Q: The target is an AbrB/MazE/SpoVT family DNA-binding domain-containing protein, possibly just one domain of it, and the binder is a nanobody.

Target sequence: MLKNRALVVPKSNKAQQIFAKYLNNKNEVIVEAIKGNRIFVSAPDYPDFWFWVDRLEGGDDDWQIQLLNGRL

Starting nanobody: QVQLVESGGGLVQAGGSLRLSCAASRRLTDDYIVAWFRQAPGKEREFVAKILIRGNVITYGDSVKGRFTISRDNAEYLVYLQMDSLKPEDTAVYYCAAADIDSYKYGNADYFYWGQGTQVTVSS

The two are predicted to dock like this:
């Protein structure tokens, strides 16, 4: 059930607006893919809305992210 | 930059099946998401299914889950929508859409390249 999921926390005003509008103030997102340091996620309630989160040193300007599953 | 052409629509009896094809004007690389949407007269456009080419990550809308299957060909120019157990409520114009997810930090339906649509009519 929670496989390929992540928790996001908004870090910017832009991210906070997206968090409210497209994530309904819920932290959980669907992990669509991982490409190098980019994690591509989609909103559970808006399946045609996606964004990526950067895990490089220094992190993403808009989001903090933590991958979820029973083994991670 | 990408042109998409849908085909395979038509008239079918309830309980029947159709397969839609979406042909792309260029190879859809691993960074593409391809989606099917549909719109019935007087209704808002509805998400049907999407596939992220990288890793074949697939999502279905709740109304079609278990009845429709999205897939792609090995040459990466075609995406299919297999529609089984069709209902009159599935009657709509079906649109193929594609976006390069690596080009945008945030994306939605407005960032897609869109086909012109193919009509599916399911008679009772």
């Amino acid at each position: 059930m929670l496989k390929n999921r992540a928790l996001v926390v908004p870090k910017s005003n832009k991210a906070q607006q997206i968090f409210a509008k497209y994530l309904n103030n819920k932290n959980e997102v669907i992990v669509e893919a991982i490409k190098g340091n980019r994690i591509f996620v989609s909103a559970p309630d808006y399946p045609d809305f996606w964004f990526w989160v950067d895990r490089l040193e220094g992190g993403d300007d808009d989001w903090q992210i933590q991958l979820l599953n029973g083994r991670l | 930059q990408v042109q998409l052409v849908e085909s395979g629509g038509g008239l079918v009896q309830a309980g029947g099946s159709l397969r839609l094809s979406c042909a792309a004007s260029r190879r859809l690389t691993d960074d593409y998401i391809v989606a099917w949407f549909r719109q019935a007269p007087g209704k808002e456009r509805e998400f049907v299914a999407k596939i992220l080419i990288r890793g074949n990550v697939i999502t279905y809308g709740d109304s079609v889950k278990g009845r429709f299957t999205i897939s792609r060909d090995n040459a990466e120019y075609l995406v299919y929508l297999q529609m089984d157990s069709l209902k009159p409520e599935d009657t709509a114009v079906y649109y193929c859409a594609a976006a390069d997810i690596d080009s945008y930090k945030y994306g939605n339906a407005d960032y897609f390249y869109w086909g012109q649509g193919t009509q599916v009519t399911v008679s009772s």

What does the site look like?

A: It is mostly strands, bearing the target's aromatic Phe40, Trp50 and Trp52 and its charged Glu32, Lys35 and Arg38. Helical Lys14 and Ile18 and loop residues such as Phe49, Asp60 and Asp62 add to it. Numbering runs sequentially along each chain, with no antibody scheme. All structures and binding effects here are predictions, not experimental findings.

Q: The first step is p.Gly107Tyr, in the binder's CDR3. What is the consequence for binding?

A: Decline, as predicted. Gly107 makes a backbone-to-backbone hydrogen bond with the target's Trp50, whereas the tyrosine variant cannot be placed reliably. There may be no room for a ring where the chains meet so closely.

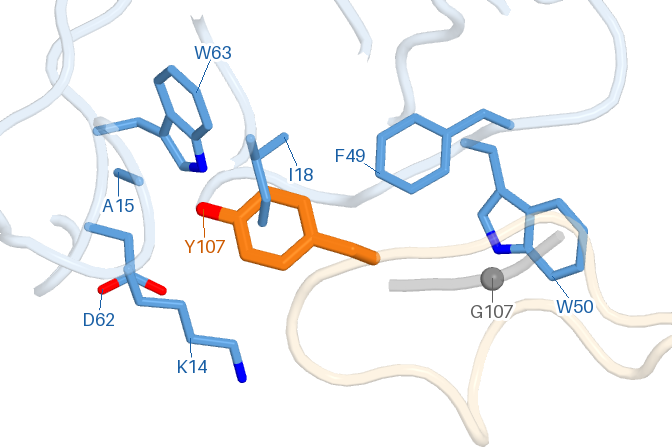
The p.Gly107Tyr variant is overlaid on the earlier pose, with the old residue gray, the new one orange and target residues, including Ile18, Phe49 and Trp50, blue. Here and below, any dashes link polar atoms that lie close in one sampled model; only those that persist from model to model count as bonds in the text.

Q: How does p.Tyr104Val, also in CDR3, bind compared with the starting design?

A: It is predicted to bind more tightly, and becomes the best design so far. Valine keeps tyrosine's backbone hydrogen bond to the target's Trp52, while the binder's Asp102 loses its backbone bond to the target's Arg38. These contacts don't explain the gain.

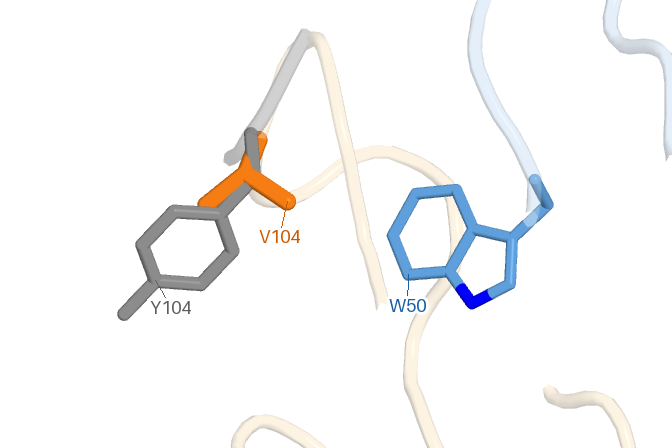
The p.Tyr104Val substitution is shown beside the target's Trp50.

Q: With Val104 carried forward, would p.Asp31Gly in CDR1 improve the binder?

A: No, the prediction is a setback. Asp31 forms a salt bridge with the target's Lys35, and glycine makes no lasting contact. Losing that charge pair is the likely cost.

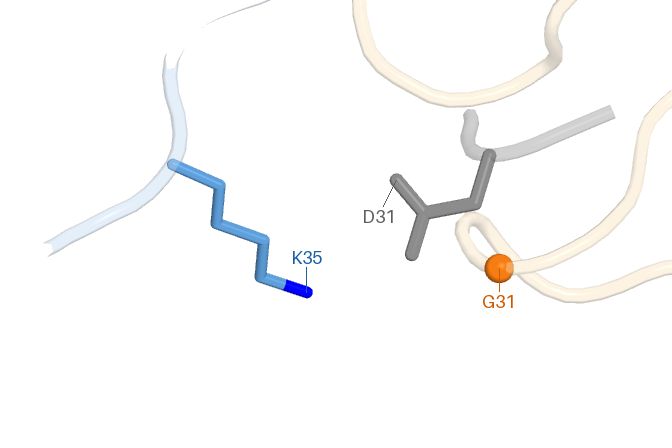
The p.Asp31Gly substitution is shown with the target's Lys35.

Q: True or false: p.Asn108Thr in CDR3 weakens binding.

A: True, modelled binding weakens. Asn108 only grazes the target's Asp48, Phe49 and Trp50, while threonine rests against Phe49. The binder's Ile33 gains contact with the target's Trp50, but its Leu52 leaves the target's Ala33, so the added packing may come at the price of a shifted fit.

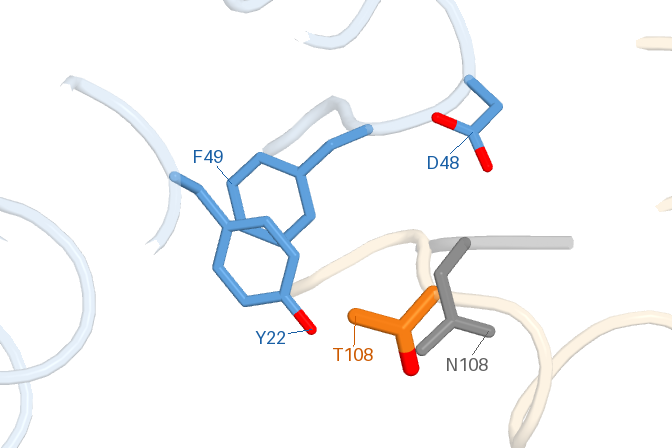
The target's Tyr22, Asp48 and Phe49 appear around p.Asn108Thr.

Q: What does p.Asn108Asp do at the same position?

A: Decline is the prediction. Aspartate also lies against the target's Phe49, and the binder's Tyr106 gains packing with the target's Trp63. A negative charge near the target's Asp48 may be unwelcome, though that cannot explain the threonine result.

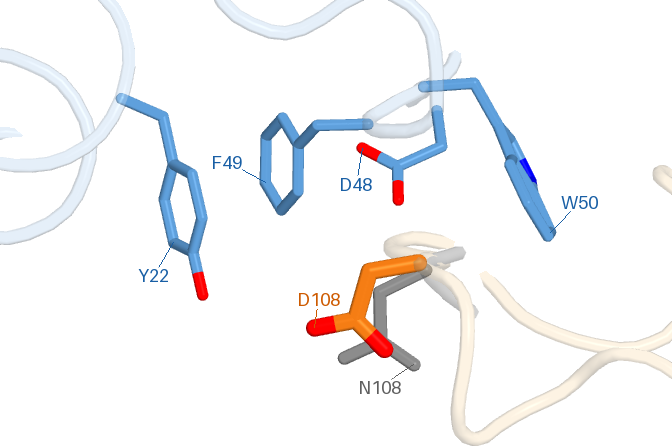
The p.Asn108Asp substitution is drawn with the target's Tyr22, Asp48, Phe49 and Trp50.

Q: How does p.Val104Asn compare with the best design so far?

A: It is expected to bind more weakly, so valine stays. The backbone hydrogen bond to the target's Trp52 persists, and the binder's Ile33 and Asn108 gain packing against the target's Trp50 and Phe49, respectively. Since tyrosine, valine and asparagine all make that bond, valine's advantage may lie in its branched shape, which favors an extended backbone.

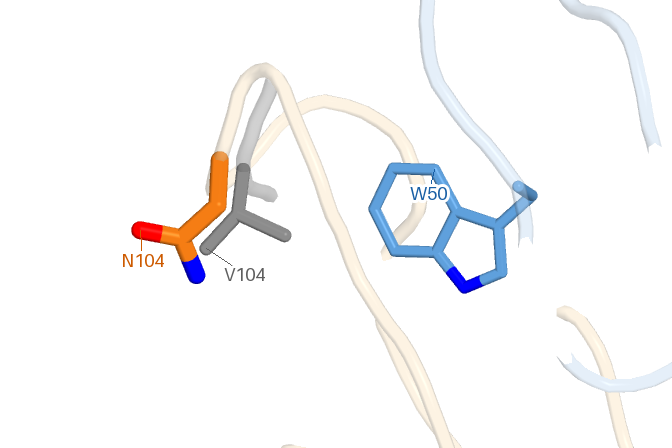
The target's Trp50 is shown next to p.Val104Asn.

Q: Would swapping the best design so far for the p.Asn108Ile variant help?

A: No, it is a large predicted setback. Isoleucine replaces asparagine's light touch with packing against the target's Tyr22 and Phe49. The binder's Ile33 and Phe47 pick up the target's Trp50 and Asp48, respectively, while its Leu52 loses the target's Ala33. All three replacements press on Phe49 and fare worse, suggesting that asparagine suits the loop in a way extra contact cannot replace.

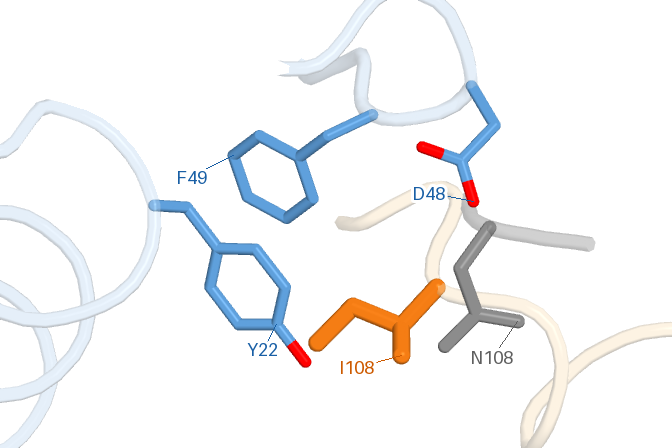
The p.Asn108Ile substitution appears with the target's Tyr22, Asp48 and Phe49.

Q: True or false: p.Val57Asn in CDR2 makes a weaker binder.

A: False, it is predicted to be stronger, and Asn57 is carried forward. Valine merely brushes the target's Glu32, whereas asparagine hydrogen-bonds to that residue's backbone. An amide can satisfy exposed backbone groups on a strand, which seems to outweigh the lost contact between the binder's Leu52 and the target's Ala33.

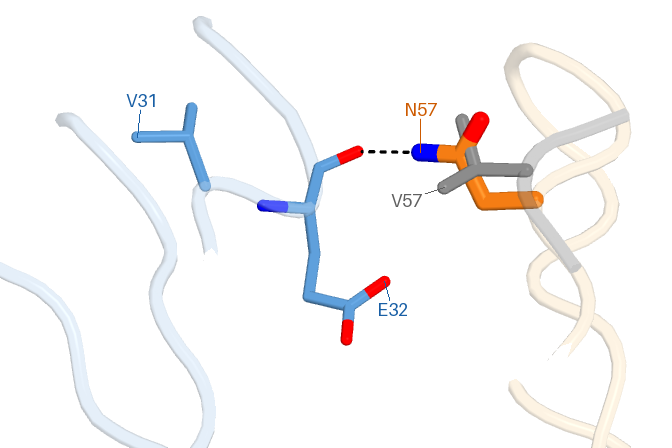
The p.Val57Asn substitution is shown with the target's Val31 and Glu32.

Q: What is the verdict on p.Thr59Asn, nearby in CDR2?

A: Decline, in computed binding. Thr59 hydrogen-bonds to the target's Lys3, but asparagine only skims Lys3 and Glu32. Being polar is apparently not enough, and the placement of threonine's hydroxyl probably matters.

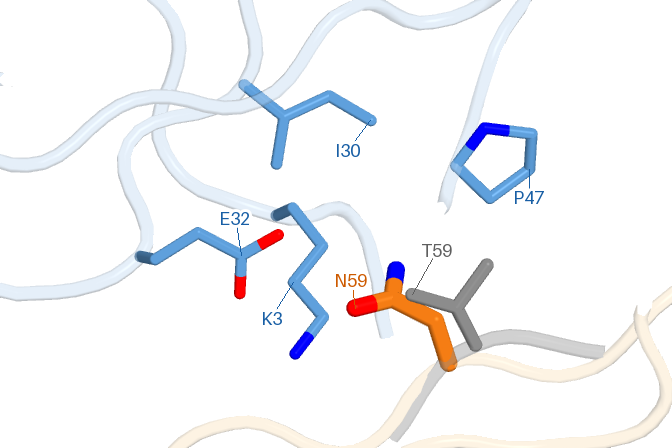
The target's Lys3, Ile30, Glu32 and Pro47 are drawn around p.Thr59Asn.

Q: How does p.Lys105Met in CDR3 bind relative to the best design so far?

A: More weakly, by prediction. Methionine retains lysine's backbone pairing and packing with the target's Trp52. It gives up the salt bridge to the target's Asp60, the contact with Asp62 and the side-chain hydrogen bond to the Trp52 backbone. Elsewhere, the binder's Ile101 and Leu52 gain contacts, while its Val104 and Asp31 lose some. The missing positive charge beside an acidic loop is the likely cause.

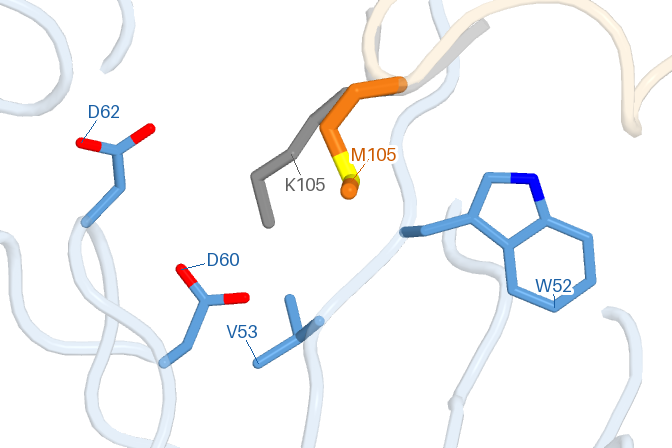
The p.Lys105Met substitution is shown with the target's Trp52, Asp60 and Asp62.

Q: Would p.Lys105Asp be an improvement?

A: No, a setback is predicted. Aspartate keeps none of lysine's contacts and only grazes the target's Lys14. Among other shifts, the binder's Ile101 gains a hold on the target's Trp52, while its Lys50 and Ile58 lose hydrogen bonds to the target's Pro47 and Lys3, respectively. Both substitutions suggest that the target's Asp60 and Asp62 prefer a positive partner.

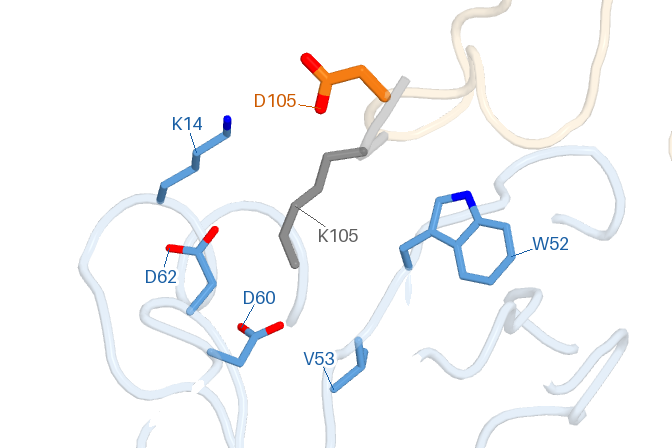
The target's Lys14, Trp52, Asp60 and Asp62 appear with p.Lys105Asp.

Q: True or false: p.Tyr106Ser in CDR3 loosens binding.

A: True, predicted binding is far weaker. Tyr106 lies against the target's Lys14, Ile18 and Phe51 and hydrogen-bonds to its Asp62 and Trp63. With serine, no dependable arrangement of the complex emerges. Serine has a hydroxyl too, but presumably lacks the bulk to fill this space and the reach to make those bonds.

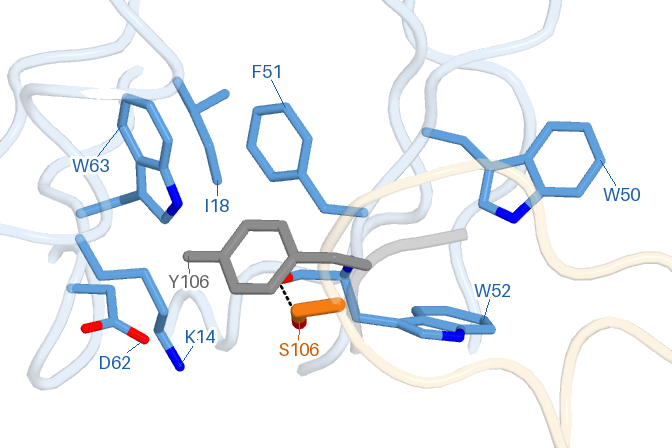
The p.Tyr106Ser substitution is drawn among the target's Lys14, Ile18, Phe51, Asp62 and Trp63.

Q: Briefly, what follows from p.Thr59Trp in CDR2?

A: A steep predicted decline. Threonine's hydrogen bond to the target's Lys3 gives way to glancing contacts with Lys3, Glu32, Ser42 and Pro47. The binder's Lys50 also loses its salt bridge to the target's Glu32, and its Ala99 and Phe112 come off the target's Trp50. The bulky ring seems to unsettle the wider interface.

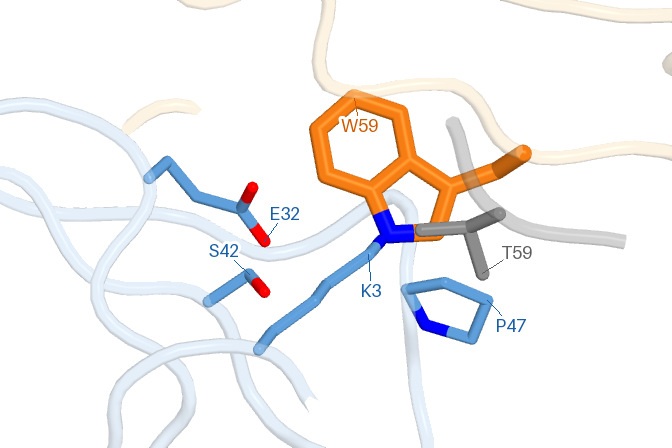
The p.Thr59Trp substitution is shown with the target's Lys3, Glu32, Ser42 and Pro47.

Q: How does p.Ile33Glu in CDR1 compare with the best design so far?

A: It is expected to bind far more weakly. By this step Ile33 rests on the target's Trp50, and the glutamate variant has no trustworthy modelled placement. Burying a charge against that aromatic ring is plausibly costly.

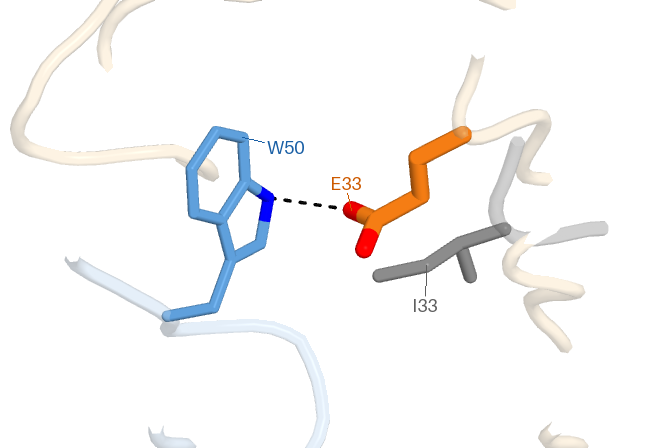
The p.Ile33Glu substitution appears beside the target's Trp50.

Q: Would adopting p.Leu52Phe in CDR2 give a better binder?

A: Yes, an improvement is predicted, and Phe52 is kept. Leucine sits against the target's Glu32, and phenylalanine holds that contact while also reaching Trp50. The binder's Asn57 now packs against Glu32 as well. The larger ring probably extends the hydrophobic cover over the tryptophan.

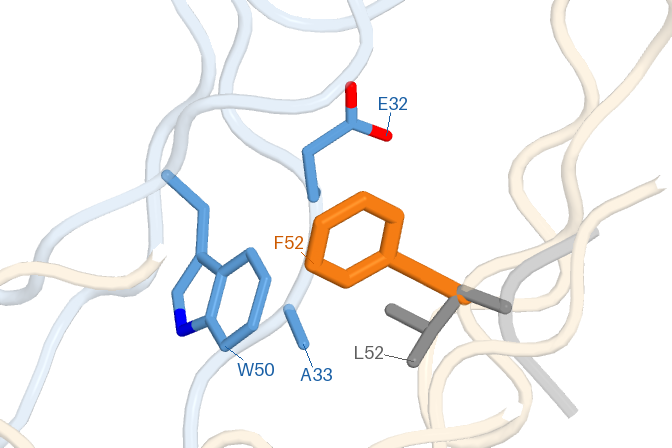
The target's Glu32, Ala33 and Trp50 are shown around p.Leu52Phe.

Q: True or false: p.Arg54Gly in CDR2 weakens binding.

A: True, computed binding is weaker. Arg54 lies along the target's Ala33 and Lys35, despite sharing the lysine's charge, while glycine scarcely meets Ala33. The binder's Asn57 also trades its bond to the target's Glu32 backbone for bonds to the Val31 backbone and the Glu32 side chain. Lost packing or a floppier loop may outweigh any relief from repulsion.

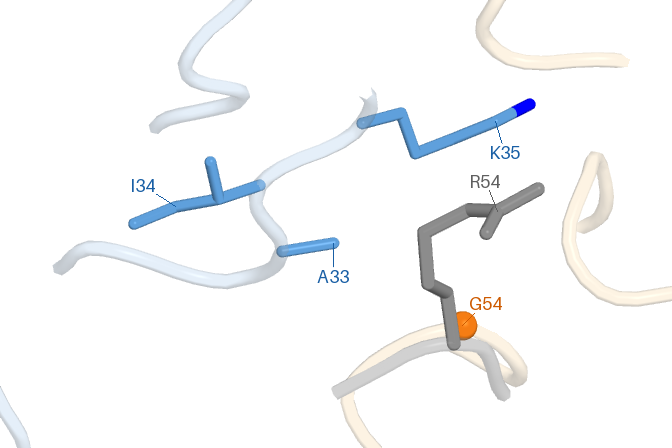
The p.Arg54Gly substitution is drawn with the target's Ala33, Ile34 and Lys35.

Q: Which design is best overall?

A: The one carrying p.Leu52Phe/p.Val57Asn/p.Tyr104Val. It is predicted to bind far better than the starting nanobody, and its interface is modelled with confidence.

Final sequence: QVQLVESGGGLVQAGGSLRLSCAASRRLTDDYIVAWFRQAPGKEREFVAKIFIRGNNITYGDSVKGRFTISRDNAEYLVYLQMDSLKPEDTAVYYCAAADIDSVKYGNADYFYWGQGTQVTVSS

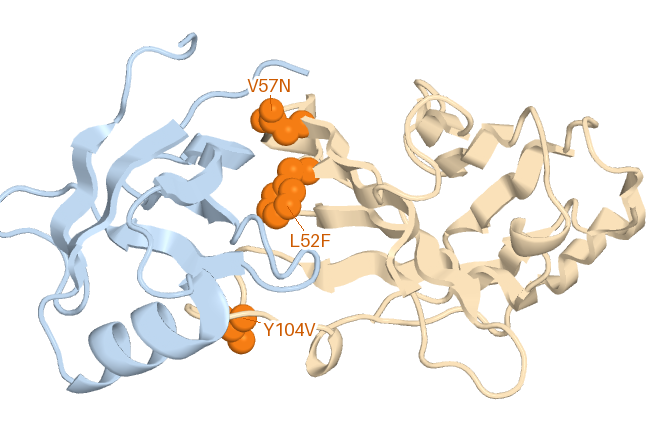
The whole final complex shows the target in pale blue and the binder in pale orange, with the p.Leu52Phe/p.Val57Asn/p.Tyr104Val side chains as orange spheres.

Q: What does this target want from a binder?

A: The predictions favor a CDR3 that runs along the target's Trp50 to Trp52 strand, bonding through its backbone. There the binder does best with compact valine at 104, positive lysine at 105 facing the acidic loop, tyrosine at 106 for both packing and hydrogen bonds, glycine at 107 and asparagine at 108.

They also favor hydrophobic cover for the target's Trp50, supplied by the binder's Ile33, Phe52, Ala99, Ile101 and Phe112. Around that core, the binder's acidic Asp31 and Asp102 meet the target's Lys35, with Asp102 also reaching Arg38. The binder's Lys50 and Asn57 engage the target's Glu32, its small polar Thr59 bonds to the target's Lys3, and its long Arg54 adds packing.

The predictions argue against bulk at binder positions 59 and 107, a negative charge at 33, removing the positive charge at 105, trimming the side chains at 31, 54 or 106, and replacing Asn108 for the sake of more contact.